# Fitting a helical minibinder to BaeB

How can a helix cover a patch of greasy strands while also suiting the acidic loops around it? This site on BaeB, a putative zinc-dependent hydrolase of polyketide biosynthesis from Actinomycetes, poses that problem for a 64-residue minibinder. Every structure and outcome here is computed, not measured.

Target: MIDAAGLRITVMATPGHTADSLSFVLDDAVLTADTVLGRGTTVIDTEDGSLGDYLESLRRLRGMGPRMVLPGHGPELPNLDAVASGYLAHREQRLNQVRSALTELGEDATARQIVEHVYVDVDEELWGAAEWSVQAQLDYLRAH

Starting binder: MTRQEVYEKVKQYAIEKHGIKDYEADGILRTFLKYFARKGFVFNEDIVDLLRQVMDAIFDNRNR

Predicted complex (target, then binder):
């Protein structure tokens, strides 16, 4: 809790992007840094982050009710509850795609094999970024 | 004092106290300052003190 300059700011641990990620909650807004971005998908740091932690952090943010979202990058978003719910649904949809790929290719499929199977019509230049994302999803599924 | 003066003062504090690189505080500082400007806050030492506490919250647990 920070109580200064006539403001009361709740400091909330929201790990996932990194283990040390924080969000700052005000009465009418939450500053989410890199946990919730105005555009694009938050990167999960392979050394320091966790998709499982990230999903739980999104659930906690969703439980806080409506607030303006002030991300570290990209445009502001008007409704924390709706944004967090949408991000959770998106992440679950991506996990289901990986589950389906594992069923088709085998439990031991690599992130590269899954990218090649799922993203056949995508330029190979983009497969590196997709592989990084898929690896985080595999790590999560194999640990849970 | 100006928004830029607050920014520089808080960033220098974070560099000196926590040993962070110049760019490590930029995102969160810009976001807070944008919020304060929109709400009509006066940029003064009270805002500097608040933002120093924010820097401490972020970086105290990183053992720098």
């Amino acid at each position: 809790m920070i109580d200064a300059a006539g403001l009361r700011i709740t400091v909330m641990a929201t790990p996932g992007h990194t283990a040390d990620s924080l969000s700052f909650v005000l009465d009418d807004a939450v500053l989410t840094a890199d946990t919730v971005l105005g555009r694009g998908t938050t990167v999960i740091d392979t050394e320091d982050g966790s998709l499982g932690d990230y999903l739980e952090s999104l659930r906690r943010l969703r439980g806080m009710g409506p607030r303006m979202v002030l991300p570290g990058h990209g445009p502001e978003l008007p409704n924390l509850d709706a944004v967090a719910s949408g991000y959770l649904a998106h992440r679950e949809q991506r996990l289901n795609q990986v589950r389906s790929a594992l069923t088709e290719l085998g439990e031991d499929a690599t992130a590269r094999q899954i990218v090649e199977h799922v993203y056949v019509d995508v330029d190979e230049e983009l497969w590196g970024a997709a592989e990084w994302s898929v690896q985080a999803q595999l790590d999560y599924l194999r640990a849970h | 004092m100006t928004r830029q003066e607050v920014y520089e003062k808080v960033k220098q504090y974070a560099i000196e106290k926590h040993g962070i690189k110049d760019y490590e505080a930029d995102g969160i500082l810009r976001t807070f300052l944008k919020y304060f400007a929109r709400k009509g806050f006066v940029f003064n030492e009270d805002i500097v003190d608040l933002l120093r506490q924010v820097m401490d919250a972020i970086f105290d647990n990183r053992n720098r």

Each candidate is made from the working design, the best so far, and compared with it. Target residues are marked as BaeB's; all others are the binder's.

## Tyrosine in place of Phe32, histidine in place of Phe36

Q: Suppose Tyr32 and His36 were present. Would predicted binding be poorer?

A: Yes, poorer, so neither is kept. On helix 2, Phe32 lies against BaeB's Ile9, Phe24 and Leu31; tyrosine trades the first two for BaeB's Leu26. His36 only grazes BaeB's Leu7. Added polarity may suit this greasy surface badly.

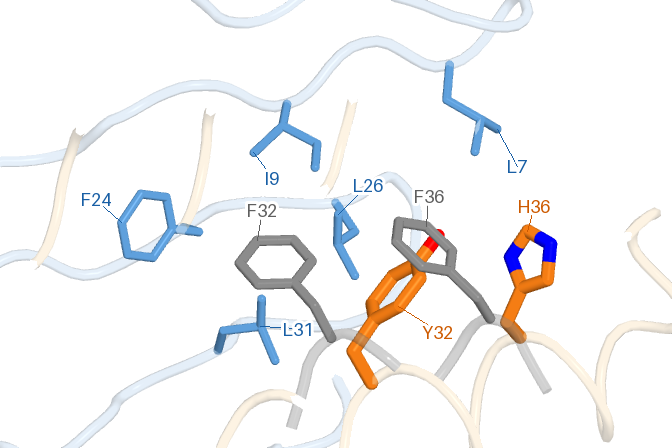
Tyr32 and His36 near BaeB's Leu7, Ile9, Phe24, Leu26 and Leu31, with old side chains gray, new ones orange and target residues blue. The close-ups each come from a single predicted structure, whose polar contacts are dashed; a bond that most other predictions lack is treated as absent in the text.

## Leucine in place of Ile58, valine in place of Arg62

Q: Is this candidate expected to bind worse?

A: No, about equally, and the working design stands. On helix 3, Leu58 preserves the contact with BaeB's Phe24. Val62 gives up a salt bridge to BaeB's Asp20, suggesting that bridge contributes little here.

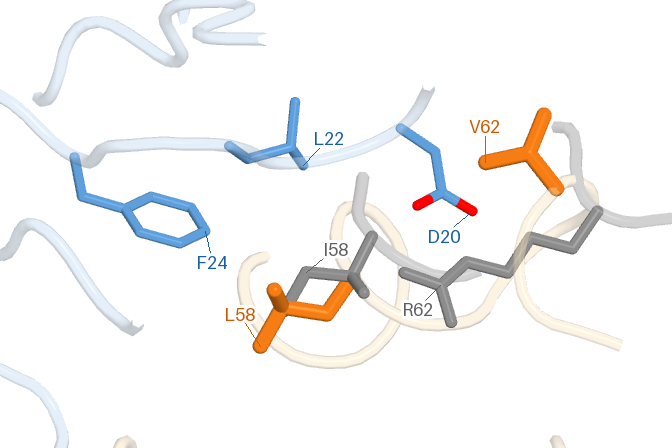
Leu58 and Val62 with BaeB's Asp20, Leu22 and Phe24.

## Leucine in place of Phe32, tyrosine in place of Arg38

Q: True or false: these replacements change predicted binding very little.

A: False; it deteriorates, and both are dropped. Of the phenylalanine's three partners, the smaller Leu32 retains only BaeB's Phe24. Tyr38 meets BaeB's Met68 and Leu70, but the salt bridges from positions 34 and 38 to BaeB's Glu76 disappear.

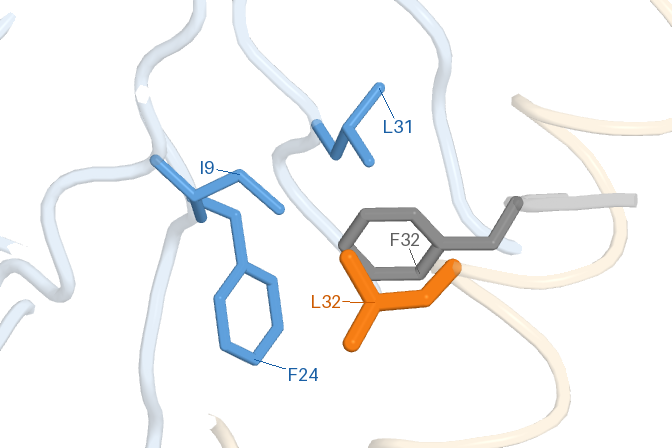
Leu32 with BaeB's Ile9, Phe24 and Leu31.

## Glutamine in place of Arg38, serine in place of Leu50

Q: Is this candidate worth synthesizing for tighter binding?

A: No, it is predicted to bind worse. Leu50, on helix 3, covers BaeB's Ala4, Ala5, Leu7 and Ile9, while small, polar serine reaches only the second. Gln38 reduces the salt bridge with BaeB's Glu76 to a hydrogen bond, and the binder shifts.

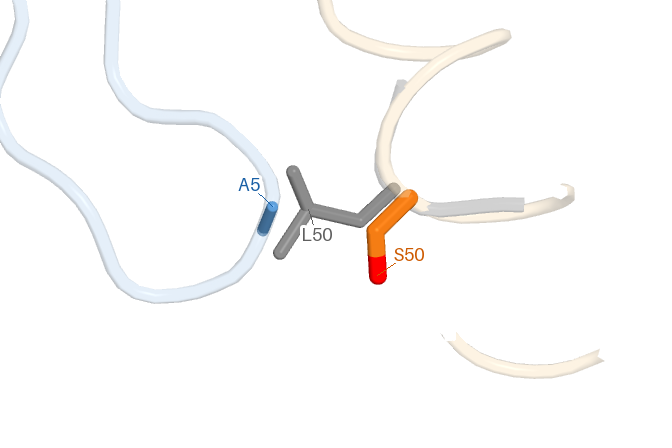
Ser50 near BaeB's Ala5, with the old binder overlaid on the new pose.

## Methionine in place of Gly27, methionine in place of Phe36

Q: Do these methionines make the binder stick better?

A: Yes, predicted binding improves, and both enter the working design. Glycine has no steady contact, whereas Met27 reaches from helix 2 to BaeB's Ala33, Asp34, Gly72 and His73. Tyr23 gains a hydrogen bond to that histidine. Since Met36 only brushes BaeB's Leu7, reaching these loops is the likelier benefit.

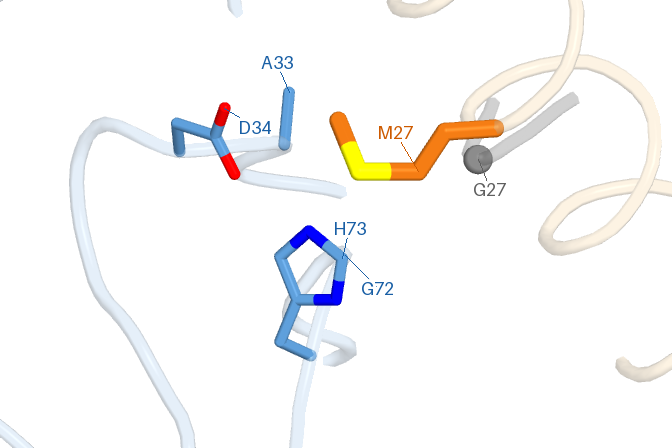
Met27 with BaeB's Ala33, Asp34, Gly72 and His73.

## Leucine in place of Glu24, methionine in place of Lys39

Q: Suppose Leu24 and Met39 were present. Would the modelled binding weaken?

A: Yes, so both are discarded. Neutral Met39 forfeits helix 2's salt bridge to BaeB's Asp28. Glu24 hardly meets the target, while Leu24 rests against BaeB's Asp20 in a shifted pose, an unpromising pairing of hydrocarbon and charge.

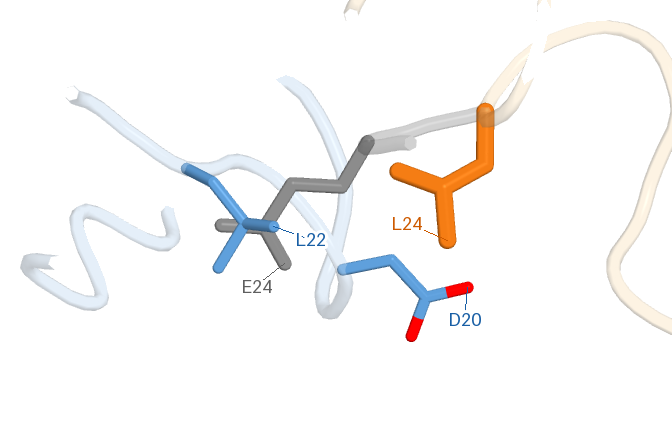
Leu24 near BaeB's Asp20 and Leu22, with the old binder overlaid on the new pose.

## Phenylalanine in place of Tyr35, tyrosine in place of Leu50

Q: Is this candidate predicted to bind worse?

A: Yes, far worse, and it is rejected. Tyr35, on helix 2, lies against BaeB's Leu26 and Leu70 and hydrogen-bonds to its Asp28. Phenylalanine lacks that hydroxyl, and Tyr50 may be too bulky. The candidate cannot be placed reliably, so both explanations are tentative.

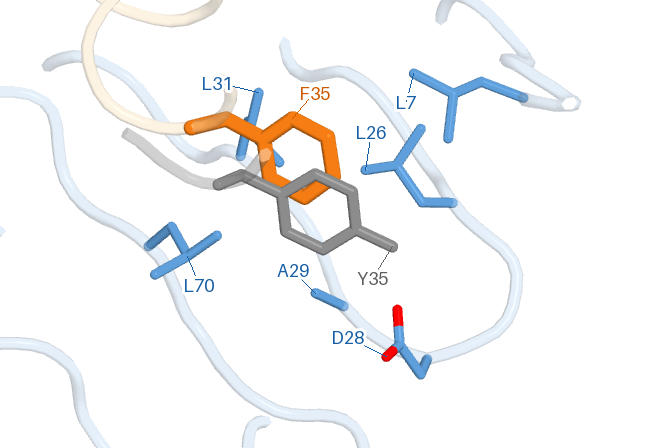
The Phe35 replacement with BaeB's Leu26, Asp28 and Leu70.

## Methionine in place of Ala57, alanine in place of Arg64

Q: True or false: computed binding hardly changes with this pair.

A: False; it falls sharply, and neither stays. Met57 extends from helix 3 onto BaeB's Ile2 and Val11, but Tyr23 loses BaeB's His73 and Ile28 loses BaeB's Phe24. Position 64 has no steady partner either way. The longer side chain perhaps disturbs the binder's seating.

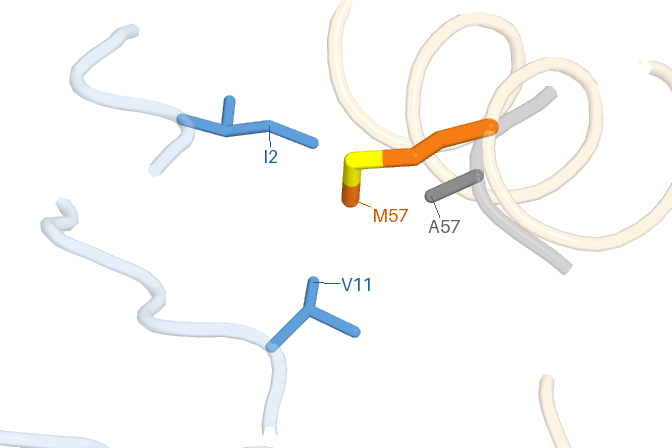
Met57 with BaeB's Ile2 and Val11.

## Phenylalanine in place of Leu50, glycine in place of Gln53

Q: Would this candidate be worth making?

A: No, predicted binding is much worse, and no dependable pose emerges. Phenylalanine may crowd the spot leucine fills. Glycine removes the side chain lying on BaeB's Ile2 and could loosen helix 3.

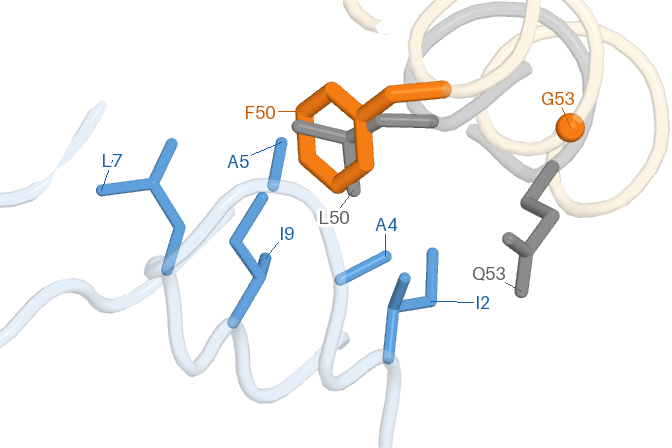
The Phe50 and Gly53 replacements with BaeB's Ile2, Ala4, Ala5, Leu7 and Ile9.

## Glutamate in place of Tyr23, arginine in place of Gln53

Q: Does this pair help the binder hold on?

A: Yes, the prediction improves, and both are carried forward. Arg53 lies on BaeB's Ile2 as glutamine does, and Glu23 gives up the hydrogen bond to BaeB's His73. Phe41 picks up BaeB's Gly6, but the contacts do not really explain the gain.

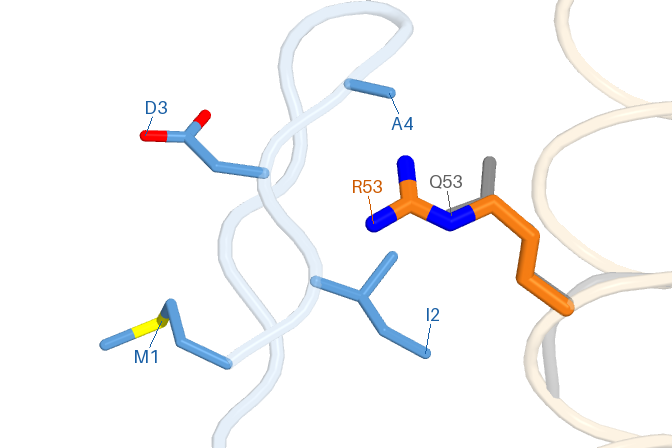
Arg53 with BaeB's Met1, Ile2, Asp3 and Ala4.

## Asparagine in place of Asp46, leucine in place of Ile47

Q: Suppose Asn46 and Leu47 were present. Would a poorer binder be expected?

A: Yes, much poorer, so both are left out. These helix 3 positions go from grazing BaeB's Ala5 to having no steady partner. Ile28 also loses BaeB's Ala33, and Phe41 loses BaeB's Gly6. Such small changes leave the large drop unexplained.

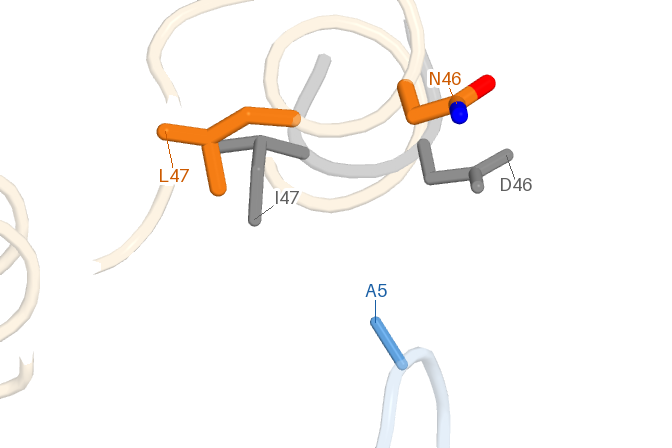
Asn46 and Leu47 near BaeB's Ala5.

## Phenylalanine in place of Tyr35, valine in place of Leu50

Q: Is binding predicted to suffer?

A: Yes, it worsens, and the working design stands. Phe35 keeps BaeB's Leu26 and Leu70 but loses the hydrogen bond to its Asp28. Leu50 now spans BaeB's Ile2, Leu7 and Ile9; shorter valine reaches only BaeB's Ala4. Either loss could matter.

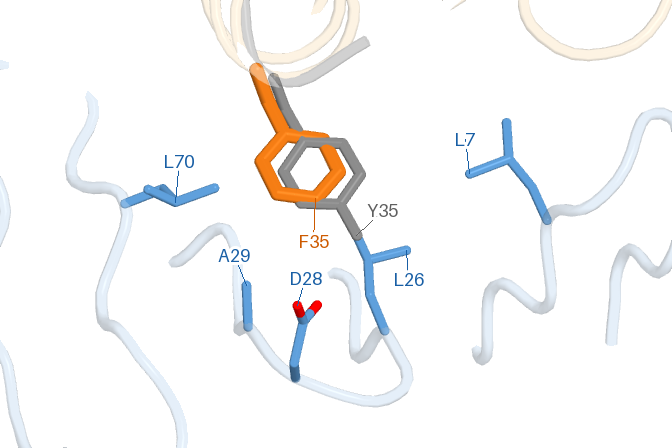
Phe35 with BaeB's Leu26, Asp28 and Leu70.

## Lysine in place of Phe32, tryptophan in place of Val54

Q: True or false: this pair leaves predicted binding nearly unchanged.

A: False; it deteriorates greatly, and the candidate is rejected. Its placement is too uncertain to read contacts from. Lysine plausibly brings charge into the greasy center, while tryptophan may overfill valine's space against BaeB's Phe24.

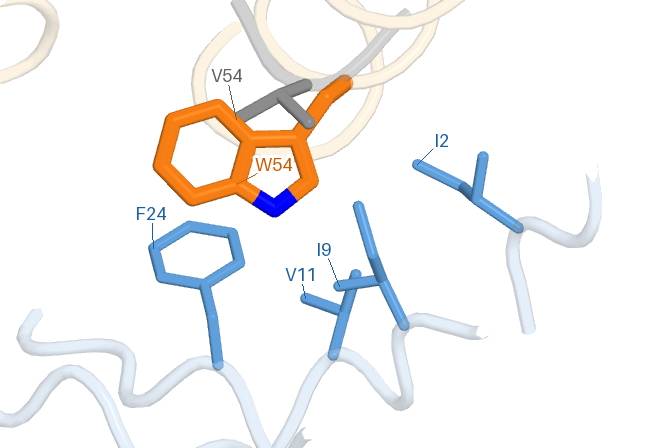
Trp54 with BaeB's Ile2, Ile9, Val11 and Phe24, the candidate overlaid on the earlier pose.

## Leucine in place of Lys11, threonine in place of Met27

Q: Is this candidate worth synthesizing?

A: Likely so; predicted binding improves, and both join the working design. Thr27 keeps only BaeB's Gly72, while Glu24 gains BaeB's Ala33 and Thr31 gains BaeB's Leu70. A compact side chain may suffice here and let its neighbors settle. Position 11, on helix 1, has no steady target contact before or after, but could contribute indirectly.

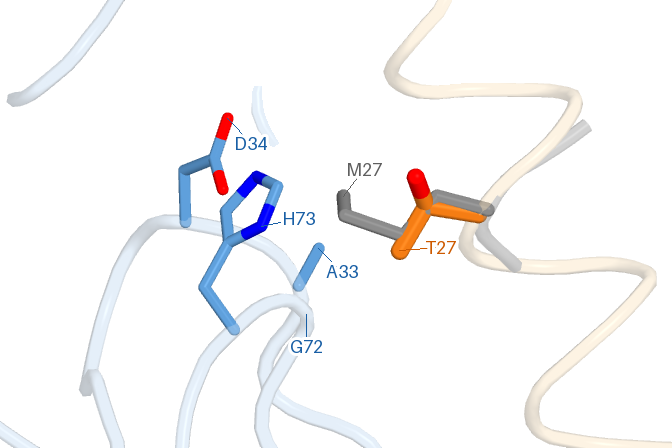
Thr27 with BaeB's Ala33, Asp34, Gly72 and His73.

## Leucine in place of Phe32, leucine in place of Tyr35

Q: Do these leucines make the binder stick better?

A: No, modelled binding is far worse, and neither is kept. Leu32 loses BaeB's Phe24, and Leu35 retains only BaeB's Leu70, without the hydrogen bond. Arg64 also lets go of BaeB's Ala19 and Asp20. Leucine apparently covers too little of what the rings cover.

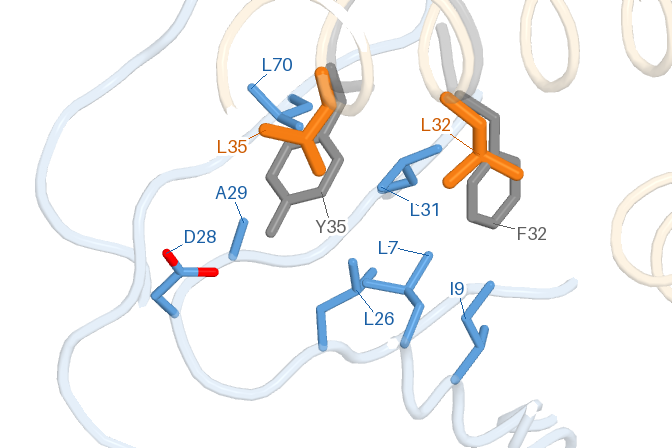
Leu32 and Leu35 with BaeB's Ile9, Leu26, Asp28, Leu31 and Leu70.

## Aspartate in place of Leu50, lysine in place of Arg62

Q: Suppose Asp50 and Lys62 were present. Would predicted binding be poorer?

A: Yes, far poorer, so both are dropped. Asp50 abandons BaeB's Ile2, Leu7 and Ile9 for its Ala5, and the binder moves. Lys62 scarcely reaches BaeB's Asp20. Because the earlier Val62 candidate holds level, the charge at position 50 is the likelier cause.

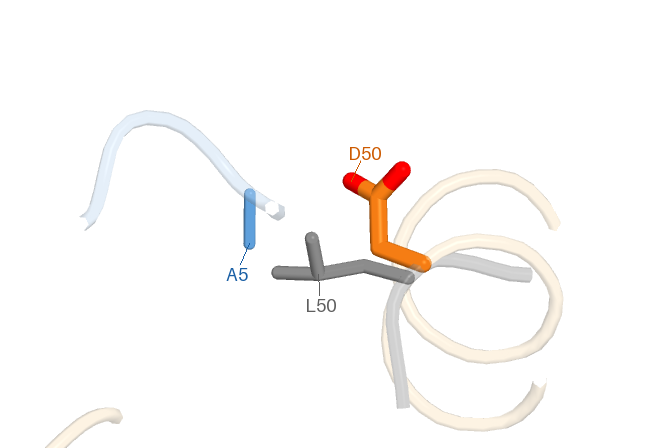
Asp50 near BaeB's Ala5, with the old binder overlaid on the new pose.

## What BaeB wants from a binder

The best design carries Leu11, Glu23, Thr27, Met36 and Arg53. It is predicted to bind far better than the start, with a confidently modelled interface.

Final binder: MTRQEVYEKVLQYAIEKHGIKDEEADTILRTFLKYMARKGFVFNEDIVDLLRRVMDAIFDNRNR

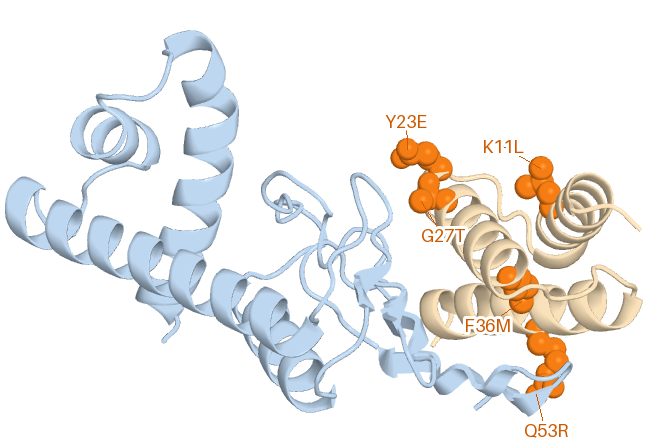
The final complex, with BaeB pale blue, the binder pale orange and side chains that differ from the start as orange spheres.

Replacements always come in pairs, so single-position preferences are inferences. The predictions favor a closely fitted hydrophobic center: phenylalanine at 32 against BaeB's Ile9, Phe24 and Leu31, and leucine at 50 across BaeB's Ile2, Leu7 and Ile9. Ile28, Val54 and either isoleucine or leucine at 58 surround BaeB's Phe24.

At the rim, they favor tyrosine at 35 hydrogen-bonding to BaeB's Asp28, positive charges at 38 and 39 facing BaeB's Glu76 and Asp28, and threonine at 27 beside BaeB's Gly72. Position 62 seems more forgiving.

They argue against polar or smaller side chains at 32 and 50, rings at 50, extra bulk at 54 and 57, and assuming that conservative replacements at 46 and 47 are harmless.